# Antibody loops against a Variovorax DUF1488 family protein

Target, a DUF1488 family protein from Variovorax: MDFEGIYCFDTAAVRFAIYPDGHDGARIIGQISEETLHDVFGTRDLGDRLLETCKAHFDAIGAAALKRYRTDPNQPIVLTVDDFSQRLSPRSGGSQTAPQATPLAA

Starting antibody Fv: VH: QITLKESGPTLVKPTQTLTLTCTFSGFSLSKGWNAVSWIRQPPGKALEWLASIPEDDKKRNNPSLKSRLTVTKDTSKNQVVLTMTNMDPVDTATYYCARIDEGSSIYSRMDVWGQGTLVTVSS VL: DIQMTQSPSSLSTSVGDRVTITCRASQGISKSLAWYQQKPGKAPKLLIYAASTLQSGVASRFSGSGSGTDFTFTISSLQPEDVATYFCQQNYLKSWTFGQGTKLEIK

Predicted complex (target, then binder):
Amino acid sequence: MDFEGIYCFDTAAVRFAIYPDGHDGARIIGQISEETLHDVFGTRDLGDRLLETCKAHFDAIGAAALKRYRTDPNQPIVLTVDDFSQRLSPRSGGSQTAPQATPLAA
Amino acid sequence: QITLKESGPTLVKPTQTLTLTCTFSGFSLSKGWNAVSWIRQPPGKALEWLASIPEDDKKRNNPSLKSRLTVTKDTSKNQVVLTMTNMDPVDTATYYCARIDEGSSIYSRMDVWGQGTLVTVSS
Amino acid sequence: DIQMTQSPSSLSTSVGDRVTITCRASQGISKSLAWYQQKPGKAPKLLIYAASTLQSGVASRFSGSGSGTDFTFTISSLQPEDVATYFCQQNYLKSWTFGQGTKLEIK
């Protein structure tokens, strides 16, 4: 699946698109900070190199964003570490890699 | 259908405070990826961005003007208010408000503009 | 701040001609660039965003290209209703800036 996102220097975050009803449906915008990408996925990439981190992990990122969308479709989607816990545990100092952290709906 | 309209005085004297209201419909500042921007254009000159709402802790005001600008919102009335202190004849311009859409694309766009209001600052 | 420099500042040409306007950013802005049309006494109208994406309802003779620092706006075949001033604008950082504009006239 092609990743669709940009890096925003003023917020130090990646803005990305999801398609909750498929590519024929609405495009919904989400955001994930550099700090969250580092904490969840263990990347050392900076700036626009974080787009590759997002591309590599977009199944997890997209699923987390979709769960936020289904919970409240009118709220802007800003993902945090809490959206990537196995079973509700926040990822903080754990040894698991970010691909092991799944969206809460997994 | 999204609309915006600027209202307020068209003539102010130097040193007075300008207050302009942007009244909009067709979107909300309390949901989605919507914002409102203020832009001005002196006669025959380039457009100049002034400020945007919602404002976070980051500077969302034009830094050359930030000590003079206040932007507030009333989401129940679909209004945004620009206040600009210590007006000077160089501030004579057409003032616009515009919707910022960040929810339809990963790229921001100012896709709907008000018709603008000319404010003349004259001693 | 990111300075946006347009060229040319004015242009006079004939109906049916191809028009090219350039915009250069003082630093890289990826594709975060918009093009506006402004007719006298009117608000700017968004034509193109994301450097090359045509706004809904805008005629296909308008196009844009570029990324990074160098951007081009093109009208493939000039029409009488295209007489206007055209502006580029970066929206890469929250402190948004506009080019000085290009006034387009018909001979």

The site spans target strands carrying Ile6, Arg15, Phe16, Ile29 and Gln31, and loops carrying Phe9, Asp10, Arg27 and Asn74 to Val78. Numbering runs sequentially along each chain. All structures and binding outcomes here are computational estimates, and none has been measured. Each candidate is made from, and compared with, the working design, meaning the best so far.

## CDR-L3 and the heavy-chain loops

What does light-chain p.Lys94Gly do to the starting design?

Result: Computed binding goes up, and this becomes the working design. Lysine rests against target Asp10, whereas glycine hydrogen-bonds to it through the backbone, and the pose shifts. Glycine's flexibility may let CDR-L3 fit better.

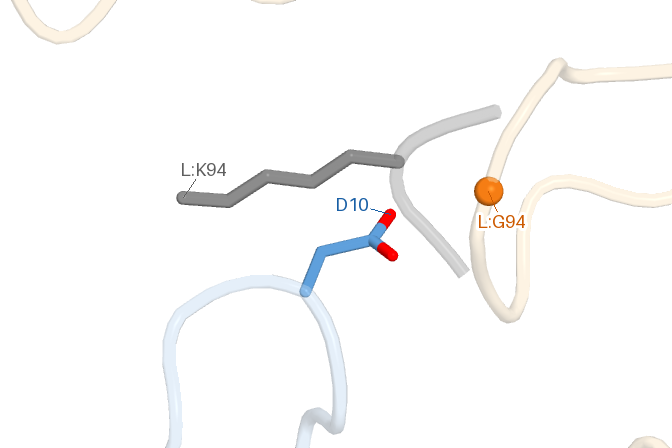
Light-chain p.Lys94Gly by target Asp10, with the old binder overlaid on the new pose (old side chain gray, new orange, target blue). Only one of the repeated predictions is pictured each time, with dashes for its possible hydrogen bonds; the description keeps to bonds found in a majority of the models.

How do heavy-chain p.Trp33Ile and p.Glu55Tyr fare together?

Result: The predicted loss is large. Trp33 in CDR-H1 hydrogen-bonds to the target Ile29 backbone and lies against Ile29, Gly30, Gln31, Pro76 and Ile77, while Glu55 in CDR-H2 has no consistent contact. The candidate cannot be placed reliably, and neither mutation can be singled out.

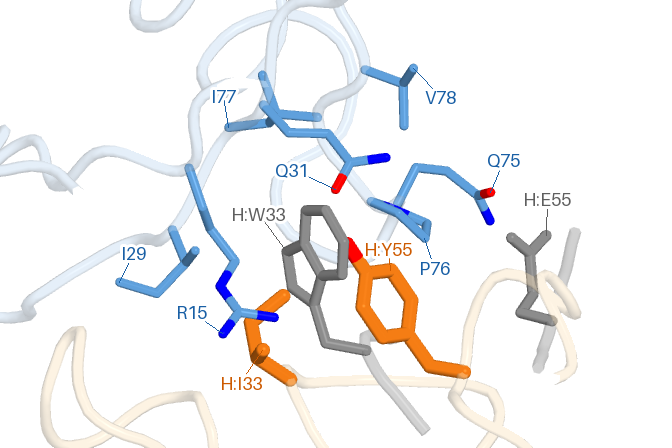
Heavy-chain p.Trp33Ile and p.Glu55Tyr with target Ile29, Gln31 and Pro76.

What follows from heavy-chain p.Ser105Glu?

Result: Computed binding goes down sharply. The backbone of this CDR-H3 serine hydrogen-bonds to target Arg15, and glutamate leaves no dependable pose. The position may not accommodate a longer, charged side chain.

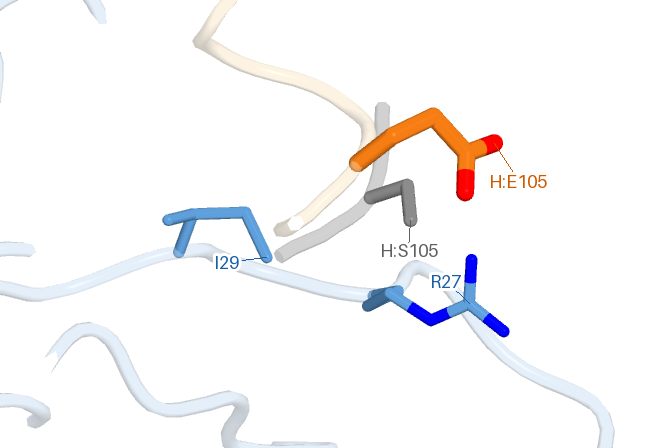
Heavy-chain p.Ser105Glu overlaid on the earlier pose, near target Arg27 and Ile29.

How does light-chain p.Leu93Arg compare?

Result: A large predicted gain brings it into the working design alongside light-chain Gly94. Both leucine and arginine sit against target Phe9, so the contacts alone do not explain the difference. Arginine's positive charge may favor the aromatic ring or the neighboring target Asp10.

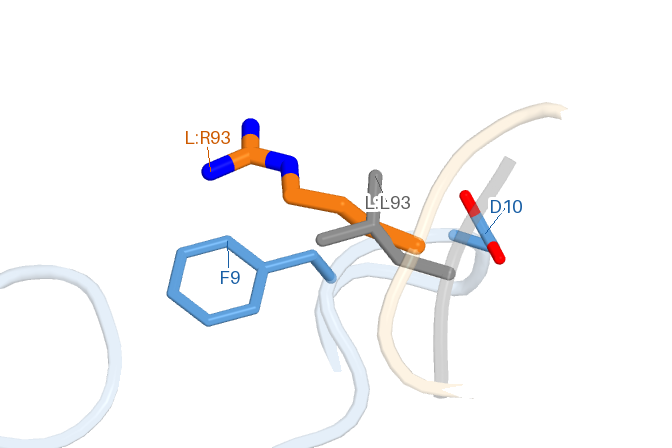
Light-chain p.Leu93Arg beside target Phe9 and Asp10.

What about light-chain p.Arg93Gly?

Result: Computed binding drops steeply, so arginine stays. Glycine gives up the packing against target Phe9 and only grazes Asp10, while light-chain Gly94 loses its hydrogen bond. A side chain here probably helps position the loop.

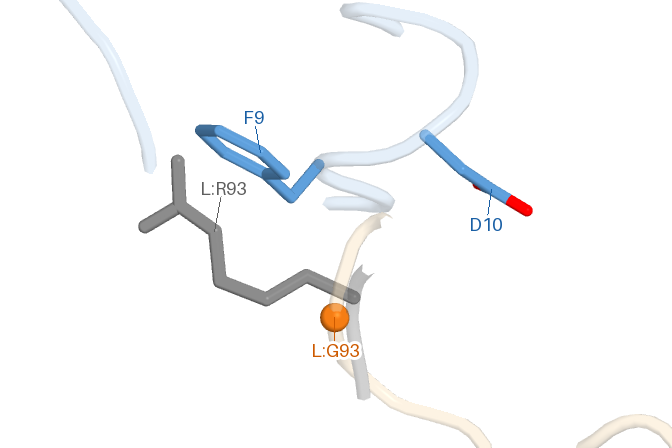
Light-chain p.Arg93Gly beside target Phe9 and Asp10.

## CDR-H3 and the target strands

What happens with heavy-chain p.Ile106Asp?

Result: A large loss is predicted. Isoleucine nestles against target Glu4, Gly5, Ile6 and Phe16, and its backbone hydrogen-bonds to Arg15. Aspartate yields no trustworthy pose, plausibly because burying a charge on this largely nonpolar patch is costly.

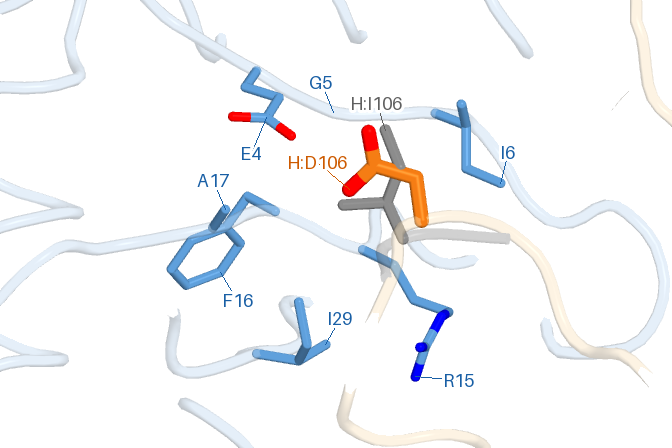
Heavy-chain p.Ile106Asp overlaid on the earlier pose, with target Ile6, Arg15 and Phe16.

How does heavy-chain p.Lys31Ser with p.Ile106Gln perform?

Result: Computed binding falls far below the working design's. Lys31 in CDR-H1 has no stable contact to lose, whereas Ile106 packs on the strands, and the candidate's placement is uncertain. Polar glutamine is the likelier cause, though it is not tested alone.

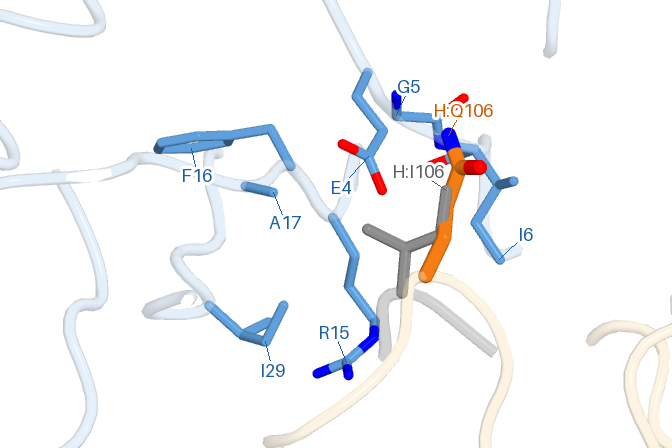
Heavy-chain p.Ile106Gln overlaid on the earlier pose, with target Ile6, Arg15 and Phe16.

## Around target Phe9, Asp10 and Arg27

What is the effect of light-chain p.Gly94Arg?

Result: It brings a large predicted loss. The backbone hydrogen bond to target Asp10 survives, but the pose shifts. That bond alone therefore seems not to explain glycine's advantage, which may lie in its size or flexibility.

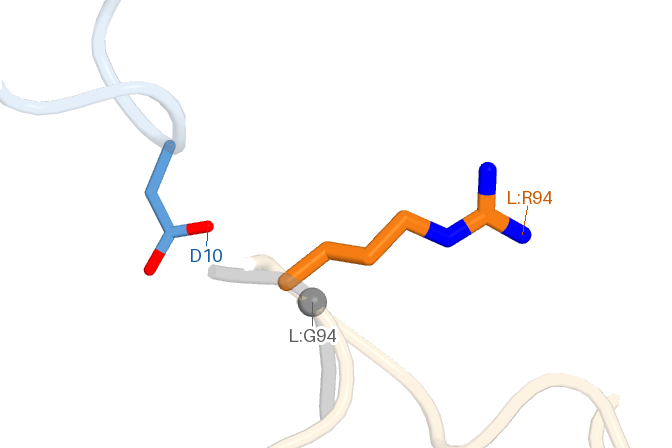
Light-chain p.Gly94Arg beside target Asp10.

What if light-chain p.Arg93Gly and p.Gly94Pro are combined?

Result: Computed binding goes down a long way. Packing on target Phe9 and the hydrogen bond to Asp10 give way to glancing contacts. Light-chain Tyr92 gains a hydrogen bond to target Asp48, which does not compensate. Since p.Arg93Gly is damaging alone, proline's share is unclear.

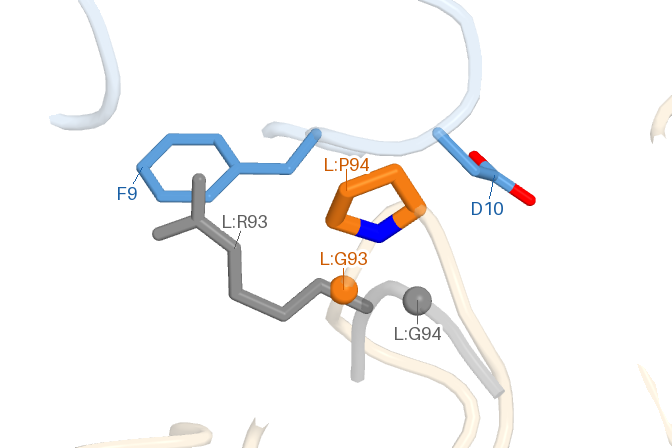
Light-chain p.Arg93Gly and p.Gly94Pro with target Phe9 and Asp10.

Where do heavy-chain p.Ser104Gln and light-chain p.Gly94Lys lead?

Result: The pair gives a large predicted loss. Glutamine keeps serine's backbone hydrogen bond to target Arg27, while lysine trades the bond to Asp10 for packing. Light-chain Tyr92 again bonds to target Asp48. The first candidate suggests that lysine contributes to the loss, but glutamine may too.

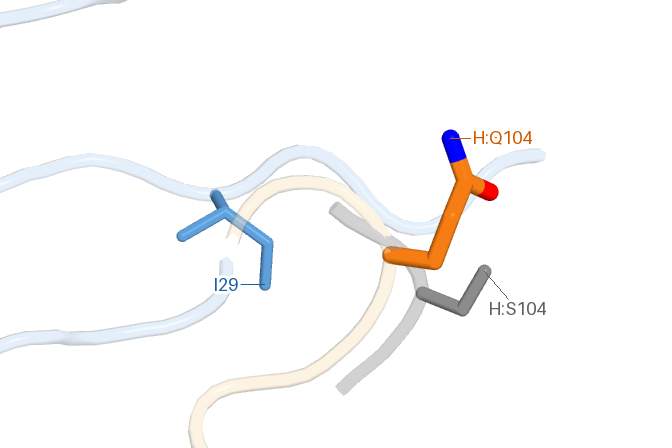
Heavy-chain p.Ser104Gln near target Ile29.

## CDR-H1, CDR-H2 and their neighbors

What comes of heavy-chain p.Gly32Leu plus p.Ser105Ala?

Result: Computed binding is much lower. In the working design, Gly32 brushes target Asn74 and Pro76, and the Ser105 backbone bonds to target Arg15. The candidate has no reliable pose. Leucine may crowd the target loop or alanine may unsettle CDR-H3, but their effects cannot be separated.

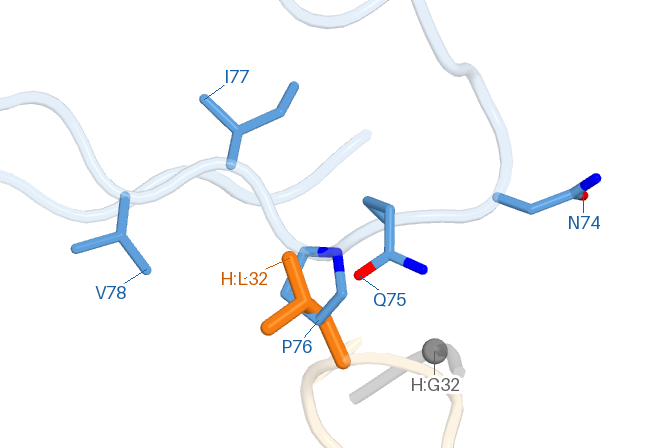
Heavy-chain p.Gly32Leu overlaid on the earlier pose, with target Asn74 to Val78.

How do heavy-chain p.Pro54Tyr and light-chain p.Gly94Pro compare?

Result: A large predicted loss follows. Heavy-chain Pro54 has no regular contact, and tyrosine only skims target Asp10. The light-chain proline leans on Asp10 but lacks the backbone NH to donate a hydrogen bond, a possible cause. New hydrogen bonds from heavy-chain Arg60 to the target Asp10 backbone and from light-chain Tyr92 to target Asp48 do not offset the loss.

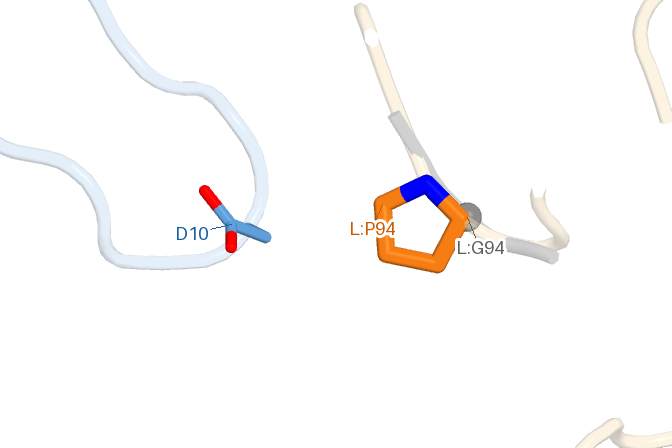
Light-chain p.Gly94Pro beside target Asp10.

What does heavy-chain p.Trp33Ile do alone?

Result: Computed binding goes down heavily. Isoleucine still meets target Pro76 but loses the packing on Ile29 and Gln31 and the hydrogen bond to the Ile29 backbone. Tryptophan's broad ring and NH donor appear to suit this surface.

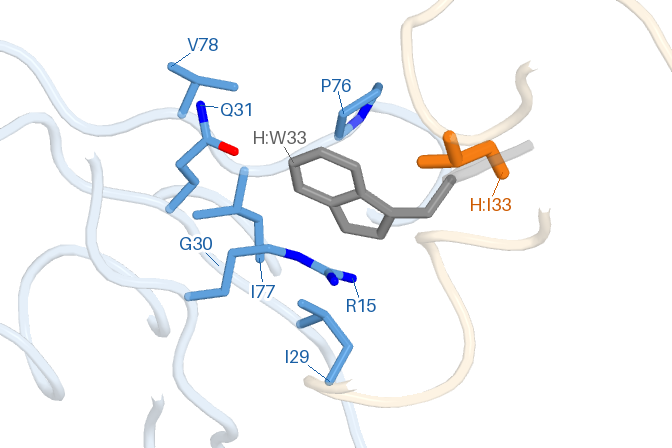
Heavy-chain p.Trp33Ile with target Ile29, Gln31 and Pro76.

What happens when heavy-chain p.Glu55Phe accompanies p.Ile106Val?

Result: Computed binding goes up greatly, and both mutations enter the working design. Phenylalanine packs against target Pro76, which glutamate scarcely reaches. Valine keeps the backbone bond to target Arg15 and the packing on Ile6 and Phe16, giving up Glu4 and Gly5 but now resting on Arg15. Aromatic rings often pair well with proline, although neither mutation can be credited separately.

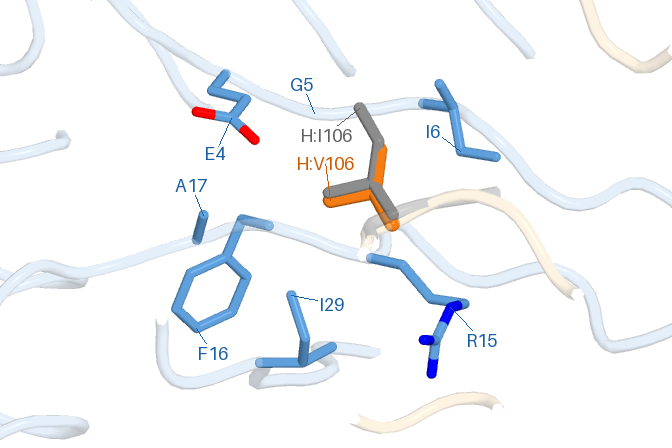
Heavy-chain p.Ile106Val with target Ile6, Arg15 and Phe16.

How does light-chain p.Tyr92Glu fare?

Result: Computed binding is essentially unchanged, and the working design keeps tyrosine. Either side chain lies against target Phe9, suggesting that this CDR-L3 contact does not require a ring.

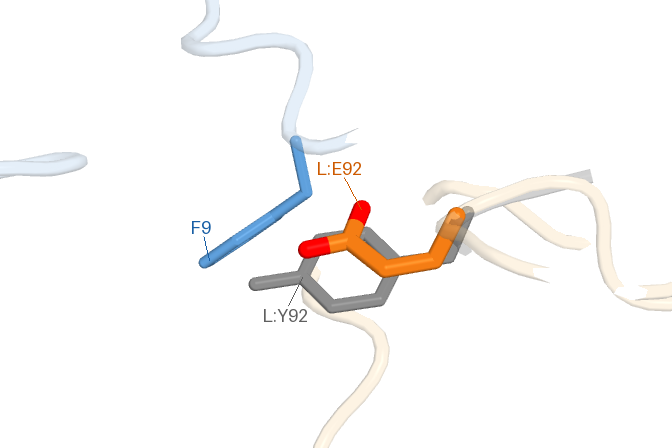
Light-chain p.Tyr92Glu beside target Phe9.

## The whole interface

The best design overall carries heavy-chain p.Glu55Phe and p.Ile106Val with light-chain p.Leu93Arg and p.Lys94Gly. Its interface is modelled confidently, and its predicted gain over the start is large.

Its sequence: VH: QITLKESGPTLVKPTQTLTLTCTFSGFSLSKGWNAVSWIRQPPGKALEWLASIPFDDKKRNNPSLKSRLTVTKDTSKNQVVLTMTNMDPVDTATYYCARIDEGSSVYSRMDVWGQGTLVTVSS VL: DIQMTQSPSSLSTSVGDRVTITCRASQGISKSLAWYQQKPGKAPKLLIYAASTLQSGVASRFSGSGSGTDFTFTISSLQPEDVATYFCQQNYRGSWTFGQGTKLEIK

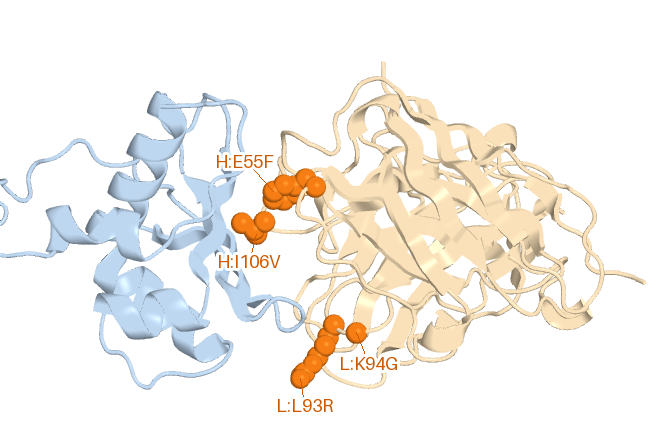
The final complex, with the target pale blue, the binder pale orange and side chains that differ from the start as orange spheres.

On the target strands, the predictions favor a branched, nonpolar residue at heavy-chain 106, with heavy-chain Tyr107 against target Ile6. The backbones of heavy-chain Glu102 and Ser105 bond to target Arg15, and that of Ser104 to target Arg27. Around target Pro76, the favored design has aromatic heavy-chain Trp33 and Phe55, while small heavy-chain Gly32 bonds to the target Asn74 backbone. At target Phe9 and Asp10, the predictions favor arginine at light-chain 93 and glycine at 94, with heavy-chain Arg60 forming a salt bridge to Asp10. Light-chain 92 accepts tyrosine or glutamate.

The predictions disfavor acidic residues at heavy-chain 105 and 106, isoleucine in place of heavy-chain Trp33, removal of the side chain at light-chain 93, and long, basic residues at light-chain 94.